Engineer: The target is a DUF2812 domain-containing protein from Alteromonadaceae: MGLLTGFKKSSLEKKFRKSDWVIIQSIPFAQFEQLIVDYVDSGWEIEDDYVRLQEDTPKWECILKKGTSILTCIWTMKAHGQVYGPSRVLNGLAEKLNMKPTTTISQPWF

The starting antibody Fv, numbered sequentially along its heavy (HC) and light (LC) chains, is: VH: QITLKESGPTLVKPTQTLTLTCTFSGFPDDSYYNSISWIRQPPGKALEWLASIYRKGGKTYNPSLKSRLTVTKDTSKNQVVLTMTNMDPVDTATYYCARLYDFRFDYWGQGTLVTVSS VL: DIQMTQSPSSLSTSVGDRVTITCRASQDIKKYLAWYQQKPGKAPKLLIYDSTTLQSGVASRFSGSGSGTDFTFTISSLQPEDVATYFCQQSNKLHPTFGQGTKLEIK

Predicted structure:
Amino acid sequence: MGLLTGFKKSSLEKKFRKSDWVIIQSIPFAQFEQLIVDYVDSGWEIEDDYVRLQEDTPKWECILKKGTSILTCIWTMKAHGQVYGPSRVLNGLAEKLNMKPTTTISQPWF
Amino acid sequence: QITLKESGPTLVKPTQTLTLTCTFSGFPDDSYYNSISWIRQPPGKALEWLASIYRKGGKTYNPSLKSRLTVTKDTSKNQVVLTMTNMDPVDTATYYCARLYDFRFDYWGQGTLVTVSS
Amino acid sequence: DIQMTQSPSSLSTSVGDRVTITCRASQDIKKYLAWYQQKPGKAPKLLIYDSTTLQSGVASRFSGSGSGTDFTFTISSLQPEDVATYFCQQSNKLHPTFGQGTKLEIK
């Protein structure tokens, strides 16, 4: 792991612990696309120029907002789907996906 | 059998608020693909998307019209209501409600022509 | 905004002829394009989505092709009931935009 990647990883992990945030990694394409649709369906605000992604898209991001809650959604072809933000929101998502939220980044997408 | 039908006034004066109702039926109980959109078509011109409302009440609006639009849903009556404030003669159009399914519009109401005129 | 430009704006041809209509997007929309038929005084009807996929119950003489920015809609053999305006819609963004349409008439 390069020095710059290691610094970014550590910086994000510190932010997760301090802010009570978690990350869910390695989300398959179909589930990743579906979770964004489900959040918009539930009244989360998305950028007006949201662009659909394809499974072979090299890199893609969007931000979802509701009140003070912010979810950062990241797709890369290599690492698949990542979502990080407040644990209160993402613990429910993780249960629905049958995946584990963590405060450490096991596979950096950057 | 999926159906949609628009209802509301056909004539509106400038500055008034337009209220249109879409009555729908026959939608499968599929949570994330059963959305309703409002789309208008001025005479002889392209269709213009106005707003969408999703099953759980999420909403998206055309950003150029967002300040004038409100969409709401009454699930007990199978109705979606669009309001558009401060109507102007350039808003004269046929107004459609349609099912939004996977980013496309596969079922449409018959449309209602709304004329905005003094 | 993704602008959708159709060509031609109108077309007059004979029953049995092959009809081709084009749609160009102002930016890459991948495969995410739909085609609609609108008969006079009627609501639009979805014919094709994702550039090439025929909607259920639509006649096989209708077809679509293309990706990226350039798309084509084809009627292999024009029938009298095909008199209508045809228009495209990009579905690449959450906010859809539509072409202005191509009016198809029979000579």

Analyst: All structures and effects here are computed by comparing predicted interfaces, not measured.

Engineer: What happens with HC Y54→N, T60→I and F103→L?

Analyst: They are predicted to weaken binding greatly. HC Y54 rests against target V40 and D41, and HC F103 against target Y50 and R52, while HC T60 only grazes the target. Losing two rings probably costs packing, but the variant has no reliable pose to confirm that.

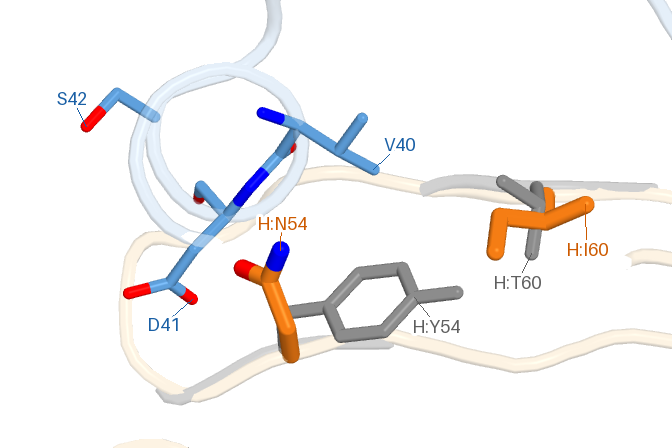
HC Y54→N and T60→I overlaid on the parent pose, with old side chains gray, new ones orange, and target V40, D41 and S42 blue. In every panel, a dashed line is a polar contact in that particular model; the text goes by what most predictions agree on, which may be fewer bonds.

Engineer: From the start again, what about HC K56→Q with LC K30→N, N92→I and H95→P?

Analyst: Predicted binding weakens sharply, and the pose is uncertain. Two lysines go, one against target D41 and one hydrogen-bonded to target R52's backbone. Proline could also distort the LC loop, so the cause stays open.

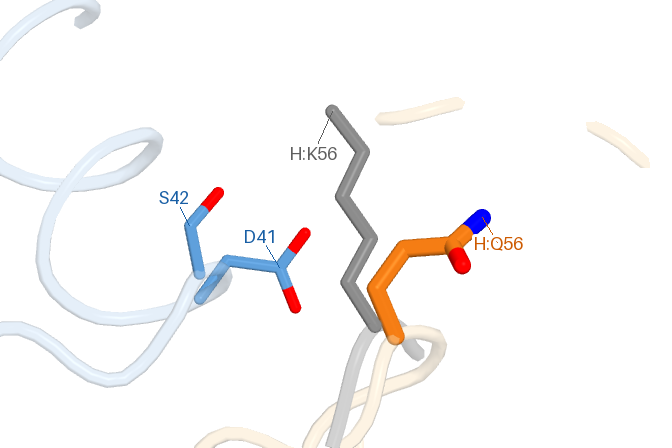
HC K56→Q overlaid on the parent pose near target D41 and S42.

Engineer: And HC Y54→N and G57→R with LC S91→Y and L94→K?

Analyst: This step is also predicted to weaken binding greatly, leaving no dependable pose. It removes HC Y54's ring and puts a charge where LC L94 meets target Y50, both plausible costs. The start remains the parent sequence.

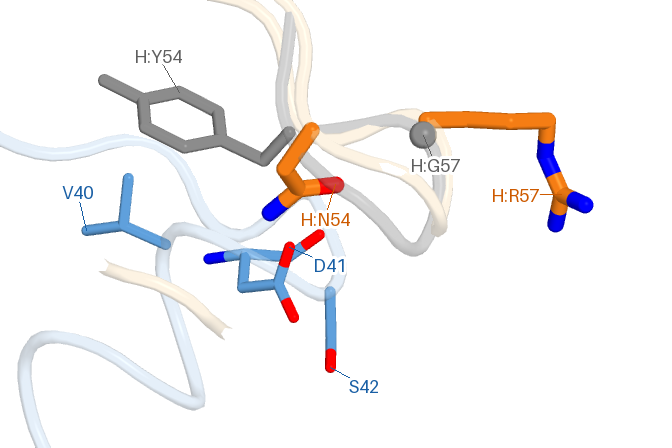
HC Y54→N and G57→R overlaid on the parent pose near target V40, D41 and S42.

Engineer: How do HC K56→R and F103→Y fare with LC K93→N?

Analyst: They are predicted to strengthen binding and enter the parent sequence. HC R56's broad charged group makes salt bridges to target D38 and D41 and a hydrogen bond to S42. HC Y103 keeps a ring against target R52 and adds a hydrogen bond to Y50. LC N93 touches target Y50 instead of D49 and V51. Any of these could contribute.

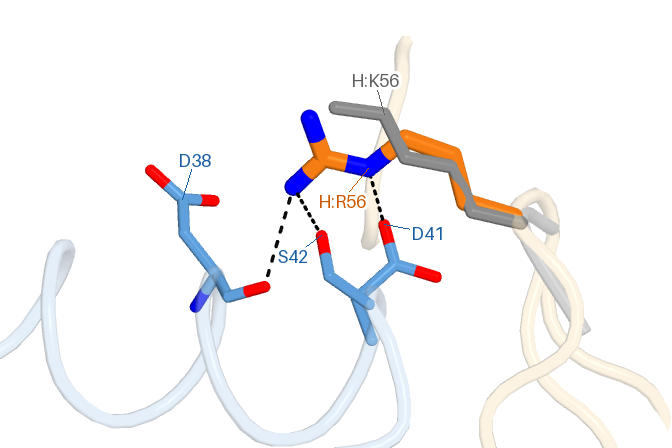
HC K56→R with target D38, D41 and S42.

Engineer: What does HC R56→S do alone?

Analyst: It is predicted to weaken binding severely, so arginine stays. No trustworthy pose emerges, but serine presumably lacks the reach and bulk to cover target D41, and it cannot form salt bridges.

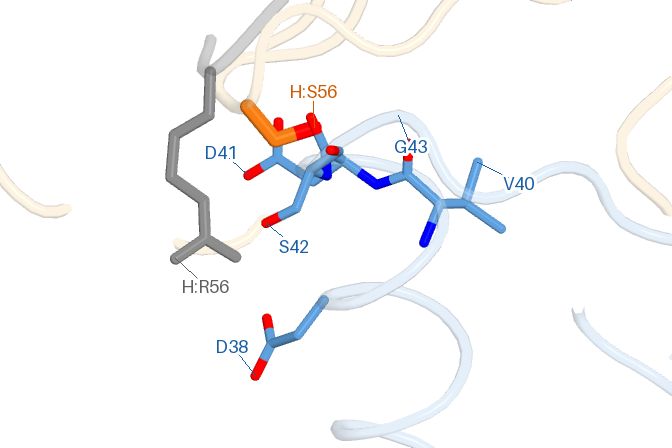
HC R56→S overlaid on the parent pose near target D38, D41 and S42.

Engineer: And the reversal LC N93→K?

Analyst: Binding is predicted to weaken, so asparagine is kept. Lysine gains a salt bridge to target D49 but leaves Y50. Elsewhere, HC R56 loses its bridge to target D38, and LC K30 and S91 lose hydrogen bonds to target R52. One new charge pair apparently cannot repay those losses.

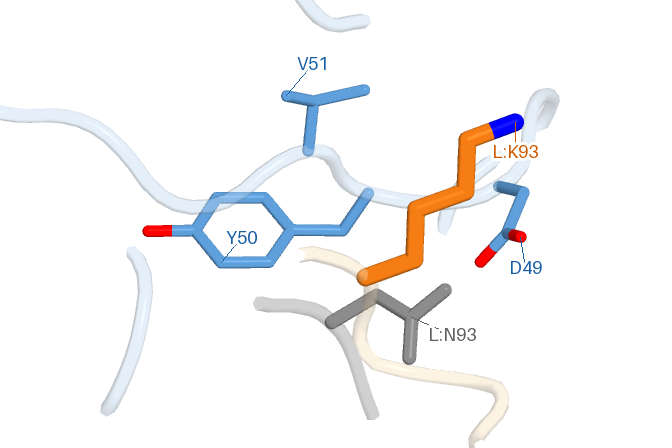
LC N93→K with target D49, Y50 and V51.

Engineer: What about HC G58→I with LC K31→H, D50→W and H95→Y?

Analyst: Much weaker binding is predicted, with no settled pose. HC G58 bonds backbone to backbone with target D41, an approach that a branched side chain might obstruct. The LC changes put new rings near target Q54, R52 and D48, so crowding there is possible too.

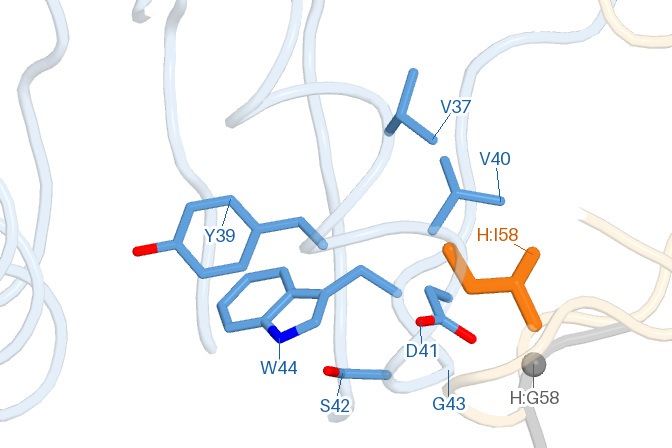
HC G58→I overlaid on the parent pose near target V40, D41, S42 and G43.

Engineer: What follows from LC N92→V?

Analyst: This change is predicted to strengthen binding and joins the parent sequence. The backbone hydrogen bond with target R52 survives, and valine adds packing against target V51. Pairing two small nonpolar side chains likely explains the gain.

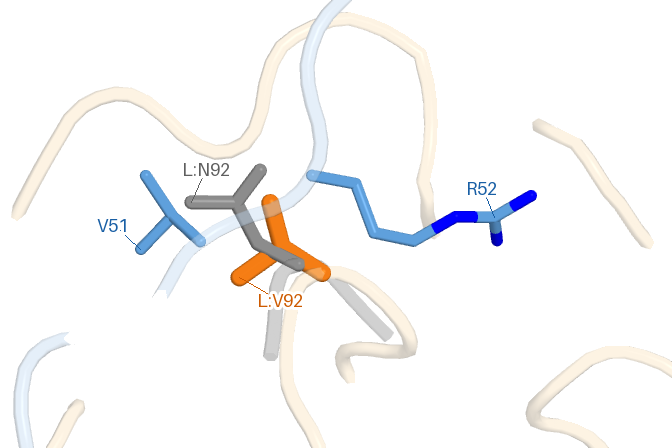
LC N92→V with target V51 and R52.

Engineer: And HC Y32→E and Y33→G with LC Y32→F and L94→M?

Analyst: Together they are predicted to strengthen binding, and all carry forward. The longer, flexible LC M94 reaches target I46 as well as V40 and Y50. That may offset the losses: the HC changes largely give up target Q34 and V37, and LC F32 lacks tyrosine's hydrogen bond to target L53's backbone. This step cannot separate their contributions.

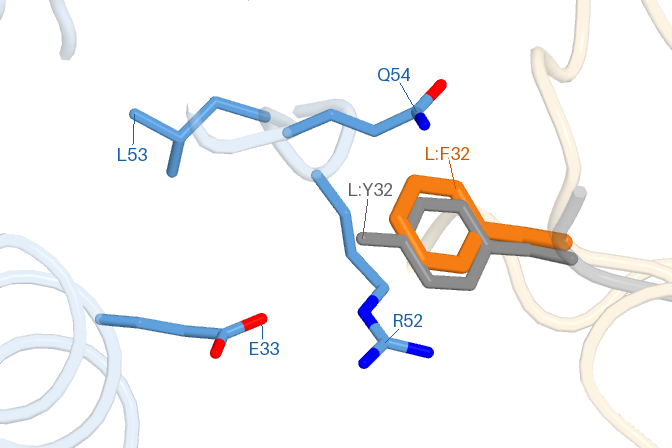
LC Y32→F with target R52, L53 and Q54.

Engineer: Suppose HC E32→Y and R56→K come with LC N93→K and M94→L?

Analyst: These reversals are predicted to weaken binding. LC L94 falls short of target I46, LC K93 leaves target Y50, and LC V92 loses target V51. HC K56 holds target D41 just as the parent's arginine now does, and HC Y32 makes only slight contact, so the LC losses seem likelier causes.

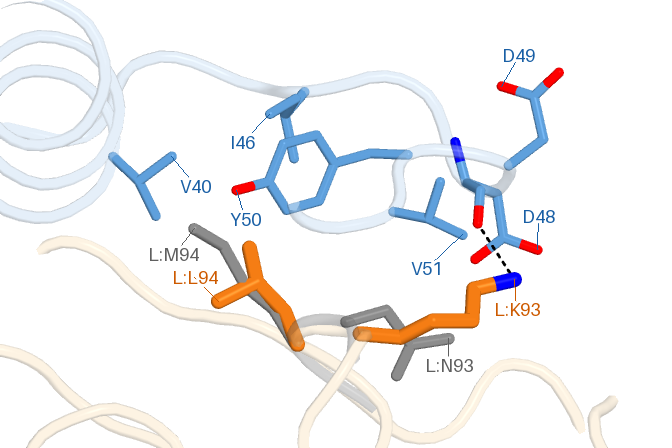
LC M94→L and N93→K with target V40, I46, D48, Y50 and V51.

Engineer: How about HC Y103→W with LC V92→I and N93→K?

Analyst: Predicted binding weakens. Tryptophan still lies against target Y50 and R52, but loses the Y50 hydrogen bond and the V37 contact. LC I92 adds packing on target R52. Since LC K93 is unfavorable alone in an earlier step, neither companion can be judged separately.

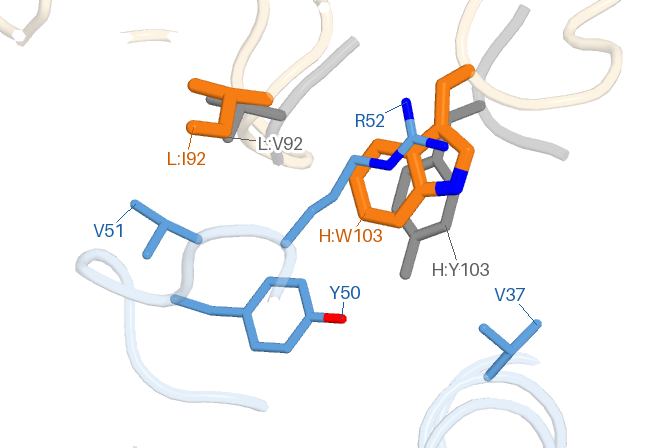
LC V92→I and HC Y103→W with target V37, Y50, V51 and R52.

Engineer: What comes of HC T60→L and D102→E with LC V92→F?

Analyst: Predicted binding is about unchanged, and the parent sequence stays. HC L60 gains packing on target V40, and LC F92 on target R52. However, HC E102 loses the salt bridge to target R52 despite keeping its charge, and LC N93 loses target Y50. Gains and losses may cancel.

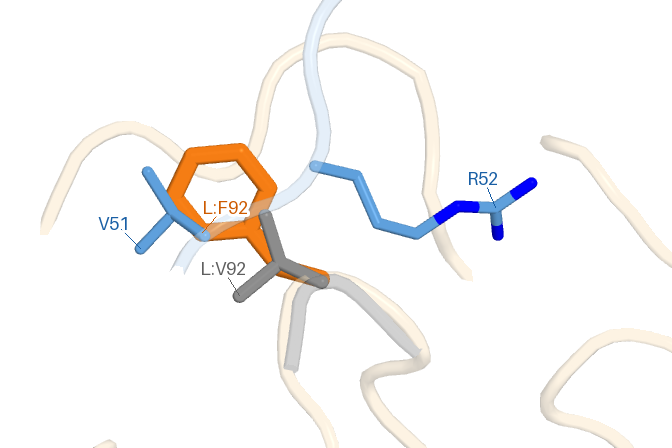
LC V92→F with target V51 and R52.

Engineer: And LC V92→L by itself?

Analyst: It is predicted to weaken binding. Leucine keeps both the packing on target V51 and the backbone bond with R52, so the contacts do not explain the difference.

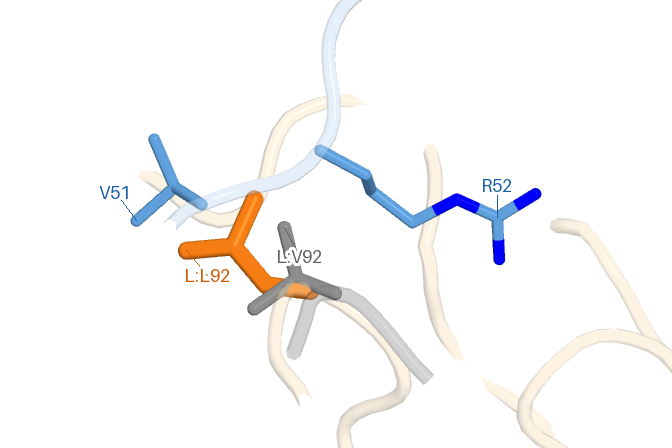
LC V92→L with target V51 and R52.

Engineer: What about HC G58→H with LC Q27→L, F32→Y and S91→Y?

Analyst: Binding is predicted to weaken greatly, and the antibody cannot be placed reliably. HC G58 and LC S91 are small residues whose backbones bond to target D41 and R52, respectively. Rings may not fit there, although neither position is ever changed alone.

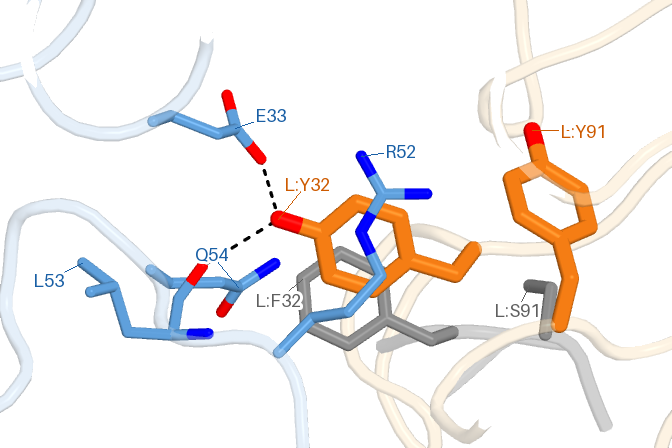
LC F32→Y and S91→Y overlaid on the parent pose near target R52, L53 and Q54.

Engineer: How do HC R56→K and D102→P do with LC S91→N?

Analyst: The prediction is weaker binding. LC N91 adds a hydrogen bond to target R52, but proline removes the salt bridge to that residue. HC K56 sits near the like charge of target K96, and LC M94 loses target I46. These costs plausibly outweigh the gain.

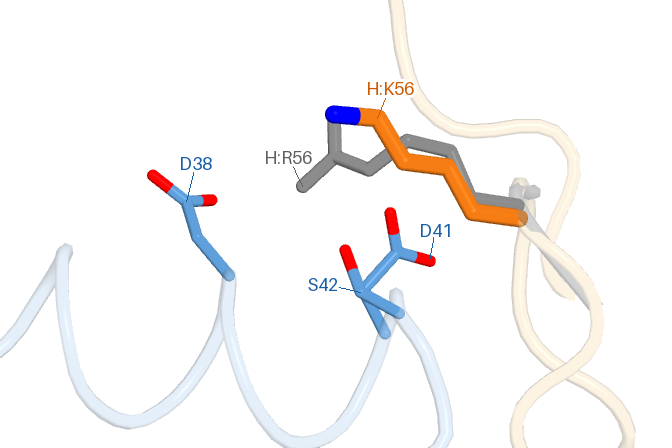
HC R56→K with target D38, D41 and S42.

Engineer: And HC E32→R and R56→Y with LC F32→Y?

Analyst: Binding is predicted to stay about level, so the parent sequence stands. HC R32 makes no lasting contact, and LC Y32 regains its bond to target L53's backbone. HC Y56 preserves the packing and backbone bond with target D41, suggesting that covering this residue matters more here than positive charge.

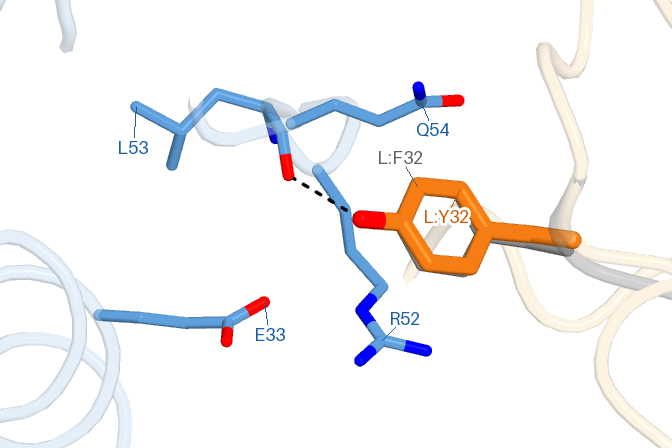
LC F32→Y with target E33, R52, L53 and Q54.

Engineer: Which design is best overall?

Analyst: The one carrying HC Y32→E, Y33→G, K56→R and F103→Y with LC Y32→F, N92→V, K93→N and L94→M. Its modelled interface is confident, and it is predicted to bind far more strongly than the start: VH: QITLKESGPTLVKPTQTLTLTCTFSGFPDDSEGNSISWIRQPPGKALEWLASIYRRGGKTYNPSLKSRLTVTKDTSKNQVVLTMTNMDPVDTATYYCARLYDYRFDYWGQGTLVTVSS VL: DIQMTQSPSSLSTSVGDRVTITCRASQDIKKFLAWYQQKPGKAPKLLIYDSTTLQSGVASRFSGSGSGTDFTFTISSLQPEDVATYFCQQSVNMHPTFGQGTKLEIK

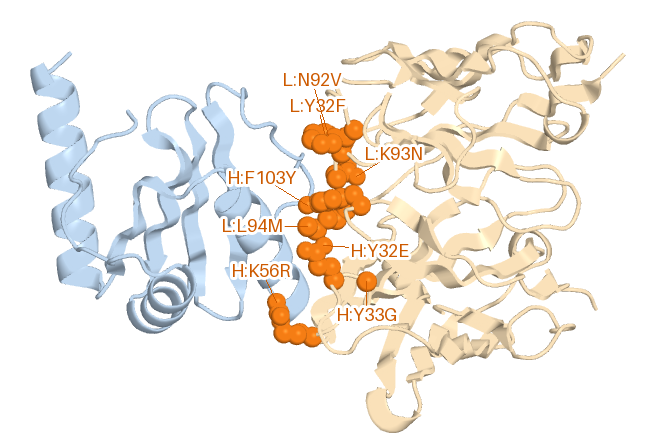
The final complex, with the target pale blue, the binder pale orange, and side chains that differ from the start as orange spheres.

Engineer: What does this target want from a binder?

Analyst: The predictions favor holding two patches. Around target V40 and D41, they favor a ring at HC 54, backbone hydrogen bonds from HC 55, 56 and 58, and a large side chain such as arginine at HC 56.

Along target Y50 to R52, they favor aspartate at HC 102 for the salt bridge, tyrosine at HC 103 for packing and hydrogen bonding, and a ring at LC 32. Valine suits LC 92, asparagine suits LC 93, and methionine at LC 94 spans the patches while reaching target I46.

Single changes argue against serine at HC 56, leucine at LC 92 and lysine at LC 93. Grouped changes suggest, less firmly, avoiding bulk at HC 58 and LC 91 and the loss of the rings at HC 54 and 103.